A nanobody against the glutaredoxin from Muldoonvirus

A tyrosine on one strand of the Muldoonvirus glutaredoxin lay in the midst of the targeted site, with aliphatic side chains for neighbors and, farther out, polar loops and the arginines of a helix. The binder was a nanobody. Every structure and every change in binding described here came from computation on predicted complexes, and none was measured.

Target sequence: MIKVYGLPKRVENCYACKRTRQVLDALGVEYKYHEIYEMAGVISWKPGMRAVMQEARAVHGHSSVPLVYSGDTYVGGLRKLLEHLESLGYDTDI

Starting nanobody: DVQLVESGGGLVQPGGSLRLSCAASESIFSGNNMAWYRQGPGEQRELVAVIFSNGAEPYADSVKGRFTISRDNAKNMVYLLMSNLRPEDTAVYYCNREDEPPWGQGTQVTVSS

Backbone model:
């Protein structure tokens, strides 16, 4: 199960978040998209998401979005996800 | 050892503009996402805009379309360009690395006719 932590879908200027969803959808890869913020009114962390992002920075040096795991295994951002998918036989040139 | 210094606040009329600046130490700034928060009188500090290291810029609904966050990675600077200011934007504005200590003194923005 691919897990993607990213910005809310309504945020238009995160190309990497959008492309990640587009590629996974187009390839039929099962994934869960976790929005890290609640943005109704002010911006606030969704429950548990601050800890997830802080751990990724501390353990993997990963500060950006999207943040991708395969099960419990750290994958990385968009580029690393594409490399991971290609290693599994997917054609990510879409 | 100064870690975060906000500046550029002041008194403006409704509809006016201000550009806030934040000088951050390299240890706080480099490779990290940076954000602007604000705290109105008697209110909790609230997150208004974030700039991610990849360039993504989520905004709170109350400021979207009026505020622009930006960064200059060469200078370890974060900016907030505020336009079409409203009285409800009155607050002390702080920049920070994702709600983590240390915090600066902030810069006061007052919007009043």
């Amino acid at each position: 199960m691919i897990k993607v932590y990213g910005l809310p879908k309504r945020v238009e200027n995160c190309y990497a978040c959008k492309r990640t969803r587009q590629v996974l959808d187009a390839l039929g890869v099962e994934y869960k998209y976790h929005e890290i913020y609640e943005m109704a009114g002010v911006i606030s962390w969704k429950p548990g998401m601050r800890a997830v992002m802080q751990e990724a920075r501390a353990v993997h040096g990963h500060s950006s979005v999207p943040l991708v795991y395969s099960g419990d295994t750290y994958v990385g951002g968009l580029r690393k996800l594409l490399e991971h998918l290609e290693s599994l036989g997917y054609d990510t040139d879409i | 050892d100064v870690q975060l210094v906000e500046s550029g606040g002041g008194l403006v009329q409704p509809g006016g503009s201000l550009r806030l600046s934040c000088a951050a130490s390299e240890s706080i700034f480099s490779g990290n996402n940076m954000a602007w928060y604000r705290q109105g009188p008697g209110e909790q500090r609230e997150l208004v805009a974030v700039i991610f290291s990849n360039g993504a810029e989520p905004y709170a609904d109350s400021v979207k379309g009026r505020f622009t966050i930006s960064r200059d990675n060469a200078k370890n600077m974060v900016y907030l360009l505020m336009s079409n200011l409203r009285p409800e934007d009155t607050a002390v504005y702080y920049c920070n690395r994702e709600d983590e200590p240390p915090w600066g003194q902030g810069t006061q923005v007052t919007v009043s006719s």

Numbering ran sequentially along each chain and followed no antibody scheme. In the starting model, the binder's CDR2 laid Val50, Phe52 and Pro58 against target Tyr37 and the hydrophobic residues around it. Framework Asp61 formed a salt bridge with target Arg10, while Asp99 and Glu100 in CDR3 paired with target Arg50 and Arg57. Each mutant was made from the incumbent, the best design up to that point, and compared with it.

1. Versus the incumbent, Tyr59Phe with Asp99Val was predicted to bind much worse. The mutant could not be placed on the target with any confidence. Binder Tyr59, in CDR2, had only grazed target Met39 and Ile43, whereas Asp99 had packed against target Arg50 and formed a salt bridge with it. Losing that charge seemed the likelier cause, although the mutations were not separated.

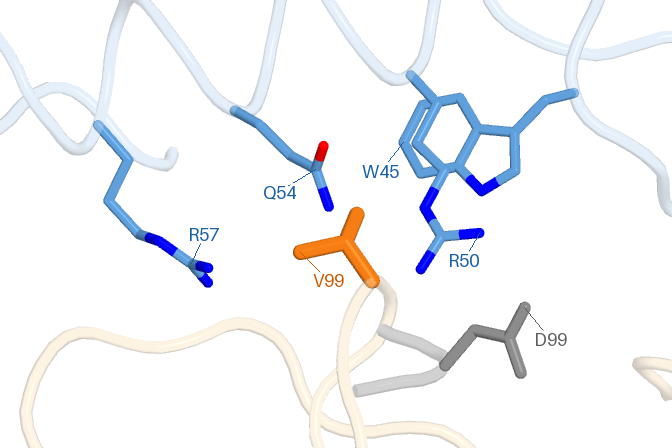
Asp99Val, laid onto the earlier design's pose, near target Trp45, Arg50, Gln54 and Arg57, with the old side chain gray, the new one orange and target residues blue. These views use one predicted model apiece and draw its polar contacts as dashes; the text goes by what most predictions agree on, which may be fewer bonds.

2. With Val50Met and Pro58Tyr, the binder was expected to bind far less tightly. Again no reliable complex emerged. In CDR2, Val50 had rested on target Tyr37, and Pro58 on Leu7, Val11, Tyr37 and Met39. Both replacements were larger, and either might have crowded this closely packed patch.

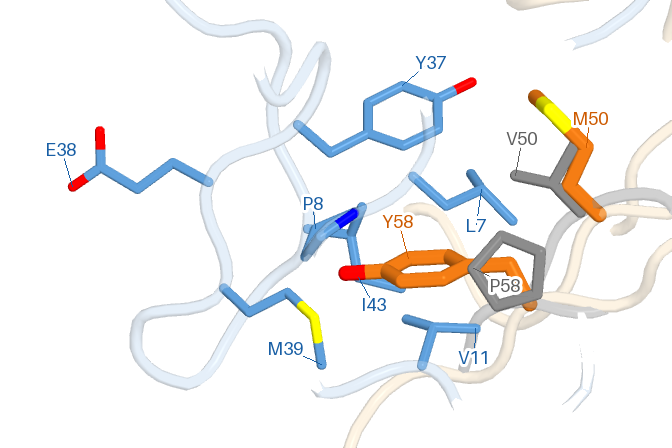
Pro58Tyr and Val50Met, with target Leu7, Val11, Tyr37, Met39 and Ile43.

3. The Tyr59Val and Glu100Trp mutant looked like a step backward in predicted binding. Val59 brushed target Met39 and Ile43 much as the tyrosine had. Trp100 gave up the glutamate's salt bridge to target Arg57 and hardly reached that residue. Elsewhere, binder Phe52 traded target Ile36 for Ser64, and Asp61 picked up Met39. Exchanging an ion pair for a largely unused ring may have been the cost, though the mutation at 59 could have contributed.

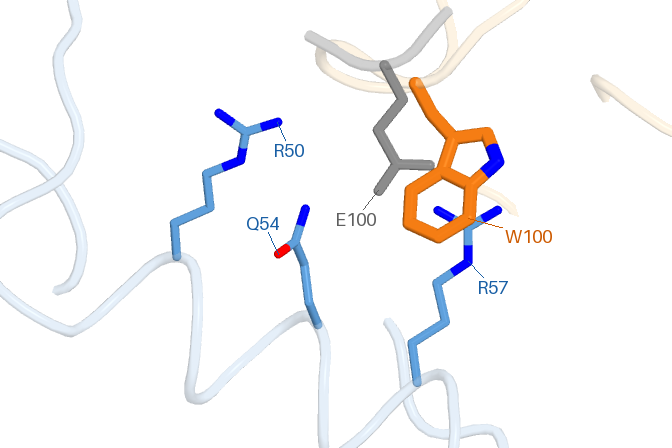
Glu100Trp, with target Arg50, Gln54 and Arg57.

4. The Glu57Ile mutant's computed affinity was higher than the incumbent's. This CDR2 residue hydrogen-bonded to target Asn13 through its backbone both before and after, so the contacts did not explain the gain. Possibly a β-branched side chain steadied the extended backbone here. Glu57Ile was carried forward in the new incumbent.

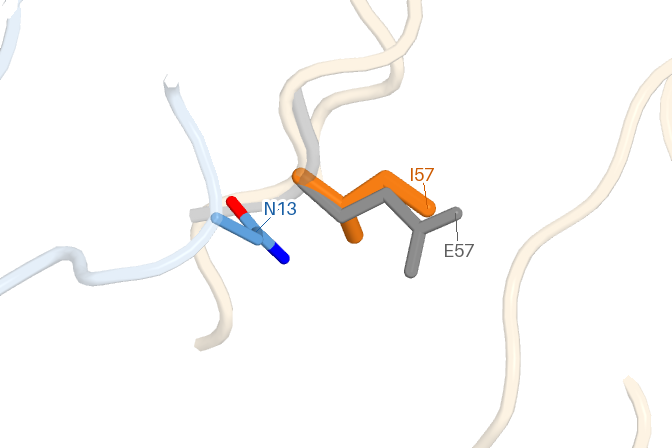
Glu57Ile, with target Asn13.

5. Against that incumbent, Asn54Tyr was predicted to bind much worse. The short amide of Asn54, in CDR2, had hydrogen-bonded to the backbone of target Val65. The tyrosine instead packed against Ser64 and hydrogen-bonded to it, and binder Pro58 came off Tyr37. The ring was probably too long to serve the same backbone group, and its new contacts were evidently no substitute.

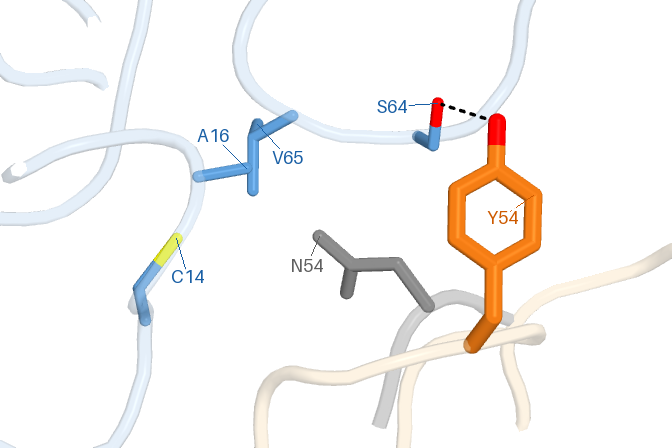
Asn54Tyr, with target Cys14, Ala16, Ser64 and Val65.

6. With Phe52Leu, the binder was expected to hold the target far less tightly. The phenylalanine had spanned target Leu7, Ile36, Tyr37 and Val65. Leucine kept Leu7 and Val65 but no longer reached Ile36 or Tyr37, and binder Ala60 lost its packing on Ile43. Hydrophobicity alone appeared insufficient at a position that had been filled by a broad, flat ring.

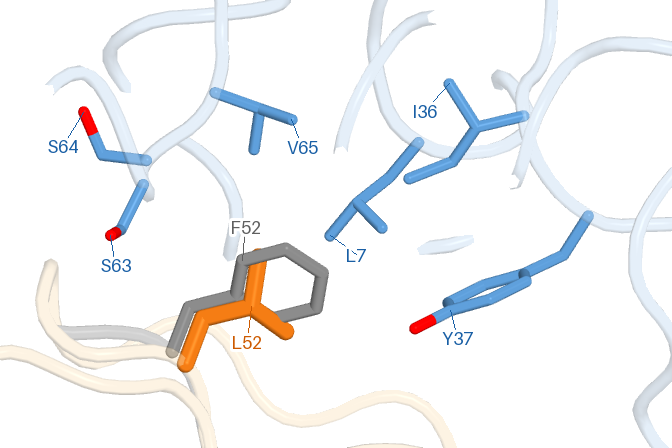
Phe52Leu, with target Leu7, Ile36, Tyr37 and Val65.

7. The mutant combining Asn33Gly, Phe52Leu, Ser53Phe and Pro58Leu looked like a large step backward in the predictions. It had no dependable binding pose. Asn33, in CDR1, had hydrogen-bonded to the backbone of target Ser63, Ser53 had skimmed Ser64, and Phe52 and Pro58 had covered the Tyr37 patch. Phe52Leu had already done badly alone, so little could be concluded about the other mutations.

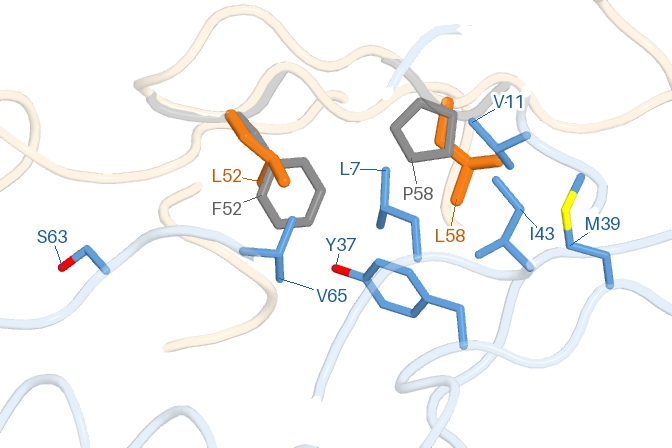
Pro58Leu and Phe52Leu, with target Leu7, Tyr37, Met39, Ile43 and Val65.

8. The modelled affinity of the Phe52Tyr mutant was far lower than the incumbent's. The ring still packed on target Leu7, Tyr37 and Val65, exchanged Ile36 for Ser64, and gained a hydrogen bond to Tyr37. Around it, binder Val50 left Tyr37, Ala60 slid from Ile43 to Val42, Ser62 made a backbone hydrogen bond with Gly41, and Glu100 lost a hydrogen bond to Gln54. In these surroundings, the hydroxyl seemed to be accommodated only by disturbing the wider interface.

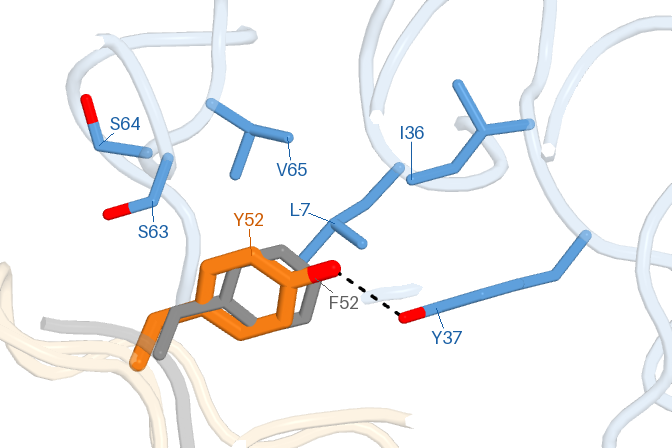
Phe52Tyr, with target Leu7, Ile36, Tyr37, Ser64 and Val65.

9. Relative to the incumbent, Phe52Val with Asp99Trp was predicted to bind much worse. No trustworthy complex could be modelled. The pair removed both the ring lying on the Tyr37 patch and the carboxylate paired with target Arg50, and either loss might have been enough.

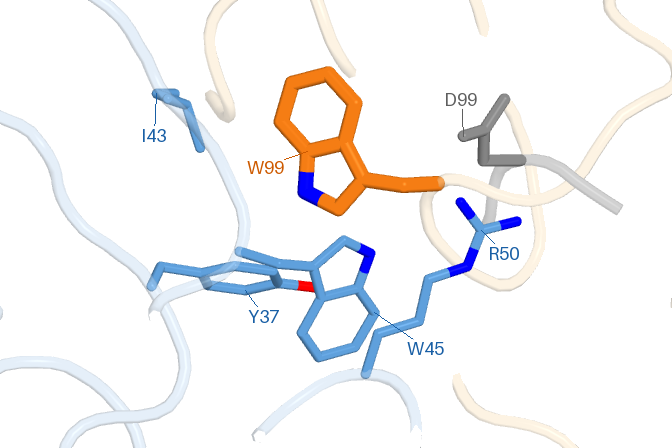
Asp99Trp, with target Tyr37, Ile43, Trp45 and Arg50.

10. With Val50Phe, much weaker binding was expected. This single mutation left the pose unresolved. The valine had packed directly on target Tyr37, so there was probably no room for a ring, a reading consistent with the earlier mutant that carried methionine here.

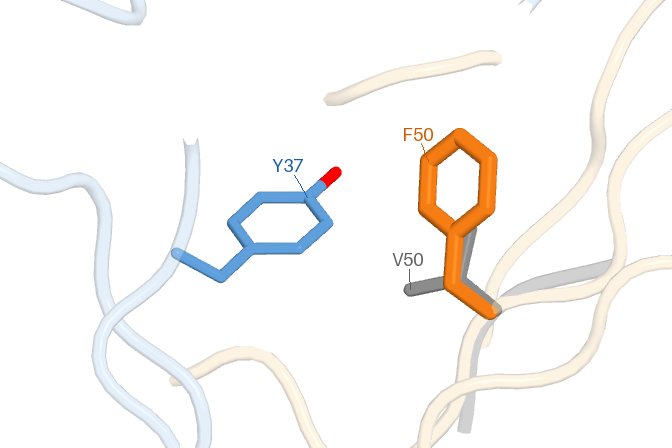
Val50Phe, with target Tyr37.

11. The Arg97Gln mutant looked like a wash in predicted binding. Binder Arg97, in CDR3, had sat close to the like charge of target Arg57. Glutamine removed that pairing but made only glancing contact itself, while binder Glu100 gained a salt bridge to Arg50. Any repulsion had presumably been mild, and the incumbent kept its arginine.

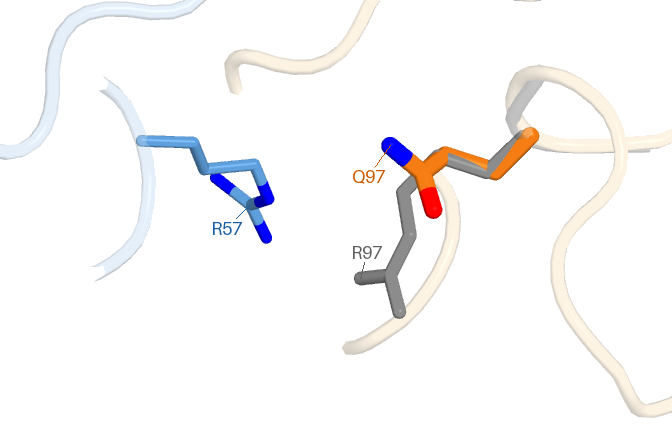
Arg97Gln, with target Arg57.

12. For Pro58Leu with Asp99Gly, the computed affinity was lower than the incumbent's. Leu58 kept target Tyr37 and Met39 and reached Ile43, but let go of Leu7, and binder Val50 and Phe52 both came off Tyr37. Gly99 retained the backbone hydrogen bond to target Arg50 without the salt bridge or packing. New contacts from binder Gly31 to Ser63 and from Asn54 to Ser64 apparently did not compensate, and either mutation could have been responsible.

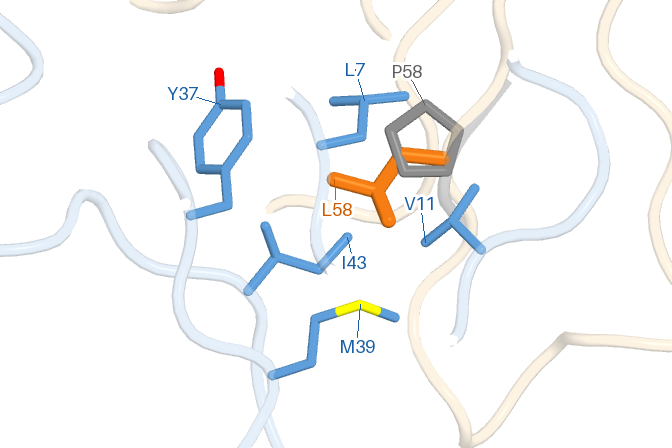
Pro58Leu, with target Leu7, Val11, Tyr37, Met39 and Ile43.

13. Compared with the incumbent, Asn32Ile was predicted to bind about equally well. This CDR1 asparagine had hydrogen-bonded to target Ser63, whereas the isoleucine made no lasting contact. Small gains and losses appeared elsewhere: binder Leu47 formed a backbone hydrogen bond with Ile43, for instance, while Asp99 lost its backbone bond to Arg50. The bond from position 32 seemed dispensable, and the incumbent stayed.

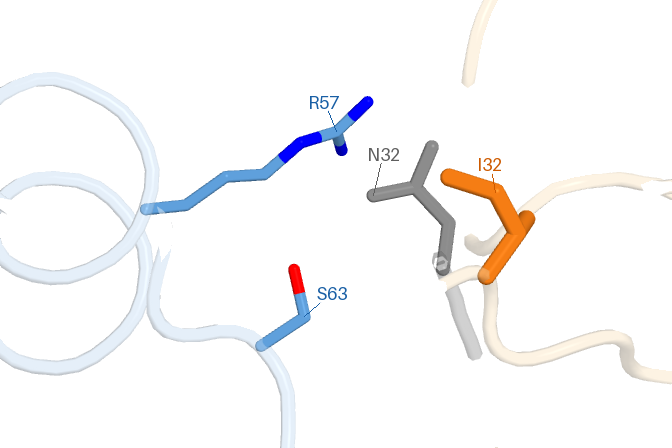
Asn32Ile, with target Arg57 and Ser63.

14. With Asn32His, Asn33Ile, Met34Tyr and Pro58Val, the binder was expected to bind more tightly. In CDR1, His32 only skimmed target Arg57 and Ser63, Ile33 packed on Ser63 in place of the asparagine's hydrogen bond, and position 34 still had no steady contact. The backbones of binder Gly31 and Ser53 now hydrogen-bonded to Ser63. Val58 added Ile43 to the proline's contacts with Leu7, Tyr37 and Met39, without surrendering Leu7 as leucine had. Binder Ala56 came off Cys14, and Glu100 lost its bonds to Gln54 and Arg57, so that salt bridge was not essential. A closer fit at Ser63 or on the hydrophobic patch could have explained the gain, but no mutation was isolated. All four passed into the new incumbent.

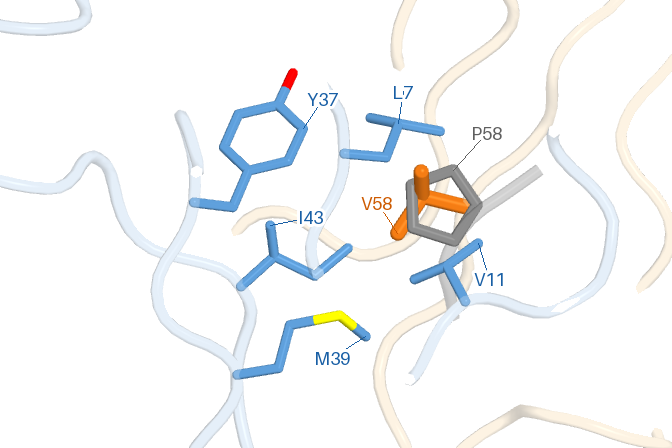
Pro58Val, with target Leu7, Val11, Tyr37, Met39 and Ile43.

15. The Phe52Tyr and Glu98Leu mutant looked like an improvement in modelled binding. In CDR3, Glu98 had hydrogen-bonded to target Tyr37 and packed on Trp45. Leu98 kept that packing, and its backbone and that of binder Arg97 now bonded to target Arg57. Tyr52 took up a hydrogen bond to Tyr37, giving up packing on it and on Ile36 while keeping Leu7, Ser64 and Val65. Binder Ala56 also returned to Cys14. Since Phe52Tyr alone had done badly earlier, context evidently mattered. Removing the glutamate may have freed Tyr37 for the new hydroxyl, but the intervening mutations could have made room, or Leu98 could have supplied the gain itself. Both mutations were carried forward.

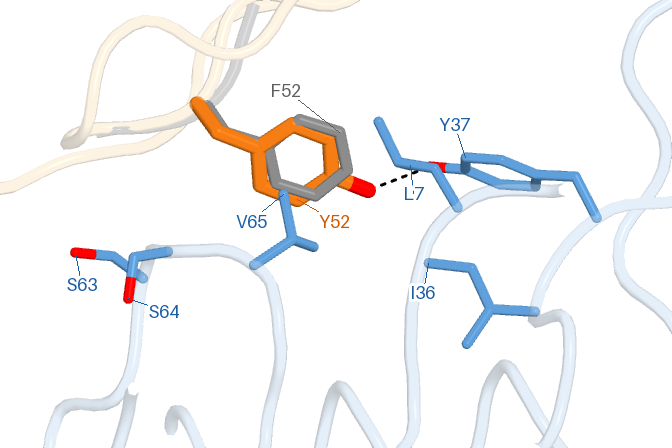
Phe52Tyr, with target Leu7, Ile36, Tyr37, Ser64 and Val65.

16. The predicted affinity of the Asp99Arg mutant was far lower than the incumbent's. It could not be assigned a credible pose. The aspartate had hydrogen-bonded to target Trp45 and formed the salt bridge with Arg50. Arginine would have put a long, positive side chain beside another, and the result agreed with the poorer showing of every mutant that lacked this carboxylate.

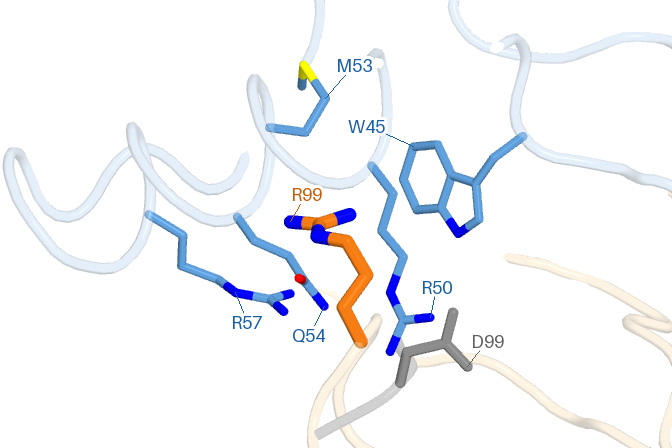
Asp99Arg, laid onto the earlier design's pose, near target Trp45, Arg50, Met53, Gln54 and Arg57.

The best design overall was mutant 15, which carried Asn32His, Asn33Ile, Met34Tyr, Phe52Tyr, Glu57Ile, Pro58Val and Glu98Leu. It was predicted to bind far better than the starting nanobody, through a confidently modelled interface.

Final nanobody: DVQLVESGGGLVQPGGSLRLSCAASESIFSGHIYAWYRQGPGEQRELVAVIYSNGAIVYADSVKGRFTISRDNAKNMVYLLMSNLRPEDTAVYYCNRLDEPPWGQGTQVTVSS

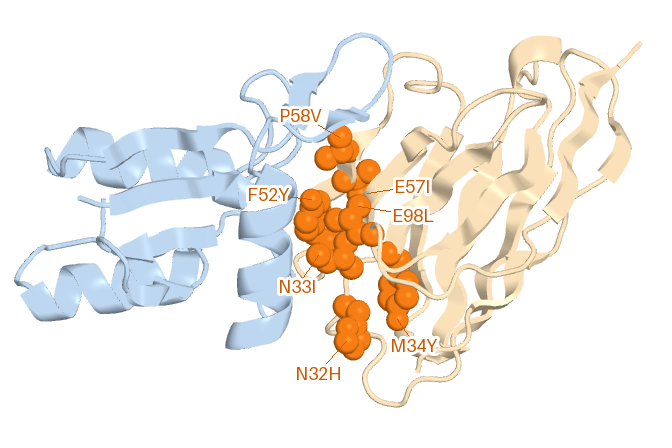
The whole final complex, with the target pale blue, the binder pale orange and the side chains that differ from the start shown as orange spheres.

The predictions favored a binder that covered the target's Leu7, Tyr37, Met39, Ile43 and Val65 with closely fitted side chains. That meant an aromatic ring at binder position 52 and compact residues at 50 and 58, valine at both in the best design. Tyrosine at 52 was favored only in the later background, with Leu98 against target Trp45. Along the target's loops, the models favored Asn54 for its bond to the Val65 backbone and isoleucine over glutamate at 57, and the best design held Ser63 with Gly31, Ile33 and Ser53. Of the charges, Asp99 opposite target Arg50 had the strongest support. Asp61 opposite Arg10 was kept but never tested, while the side chains at 32 and 97 seemed to matter little. The changes to avoid, by these predictions, were bulky residues at 50 or 54 and probably 58, an aliphatic residue at 52, and loss of the acid at 99, particularly its replacement by a positive charge.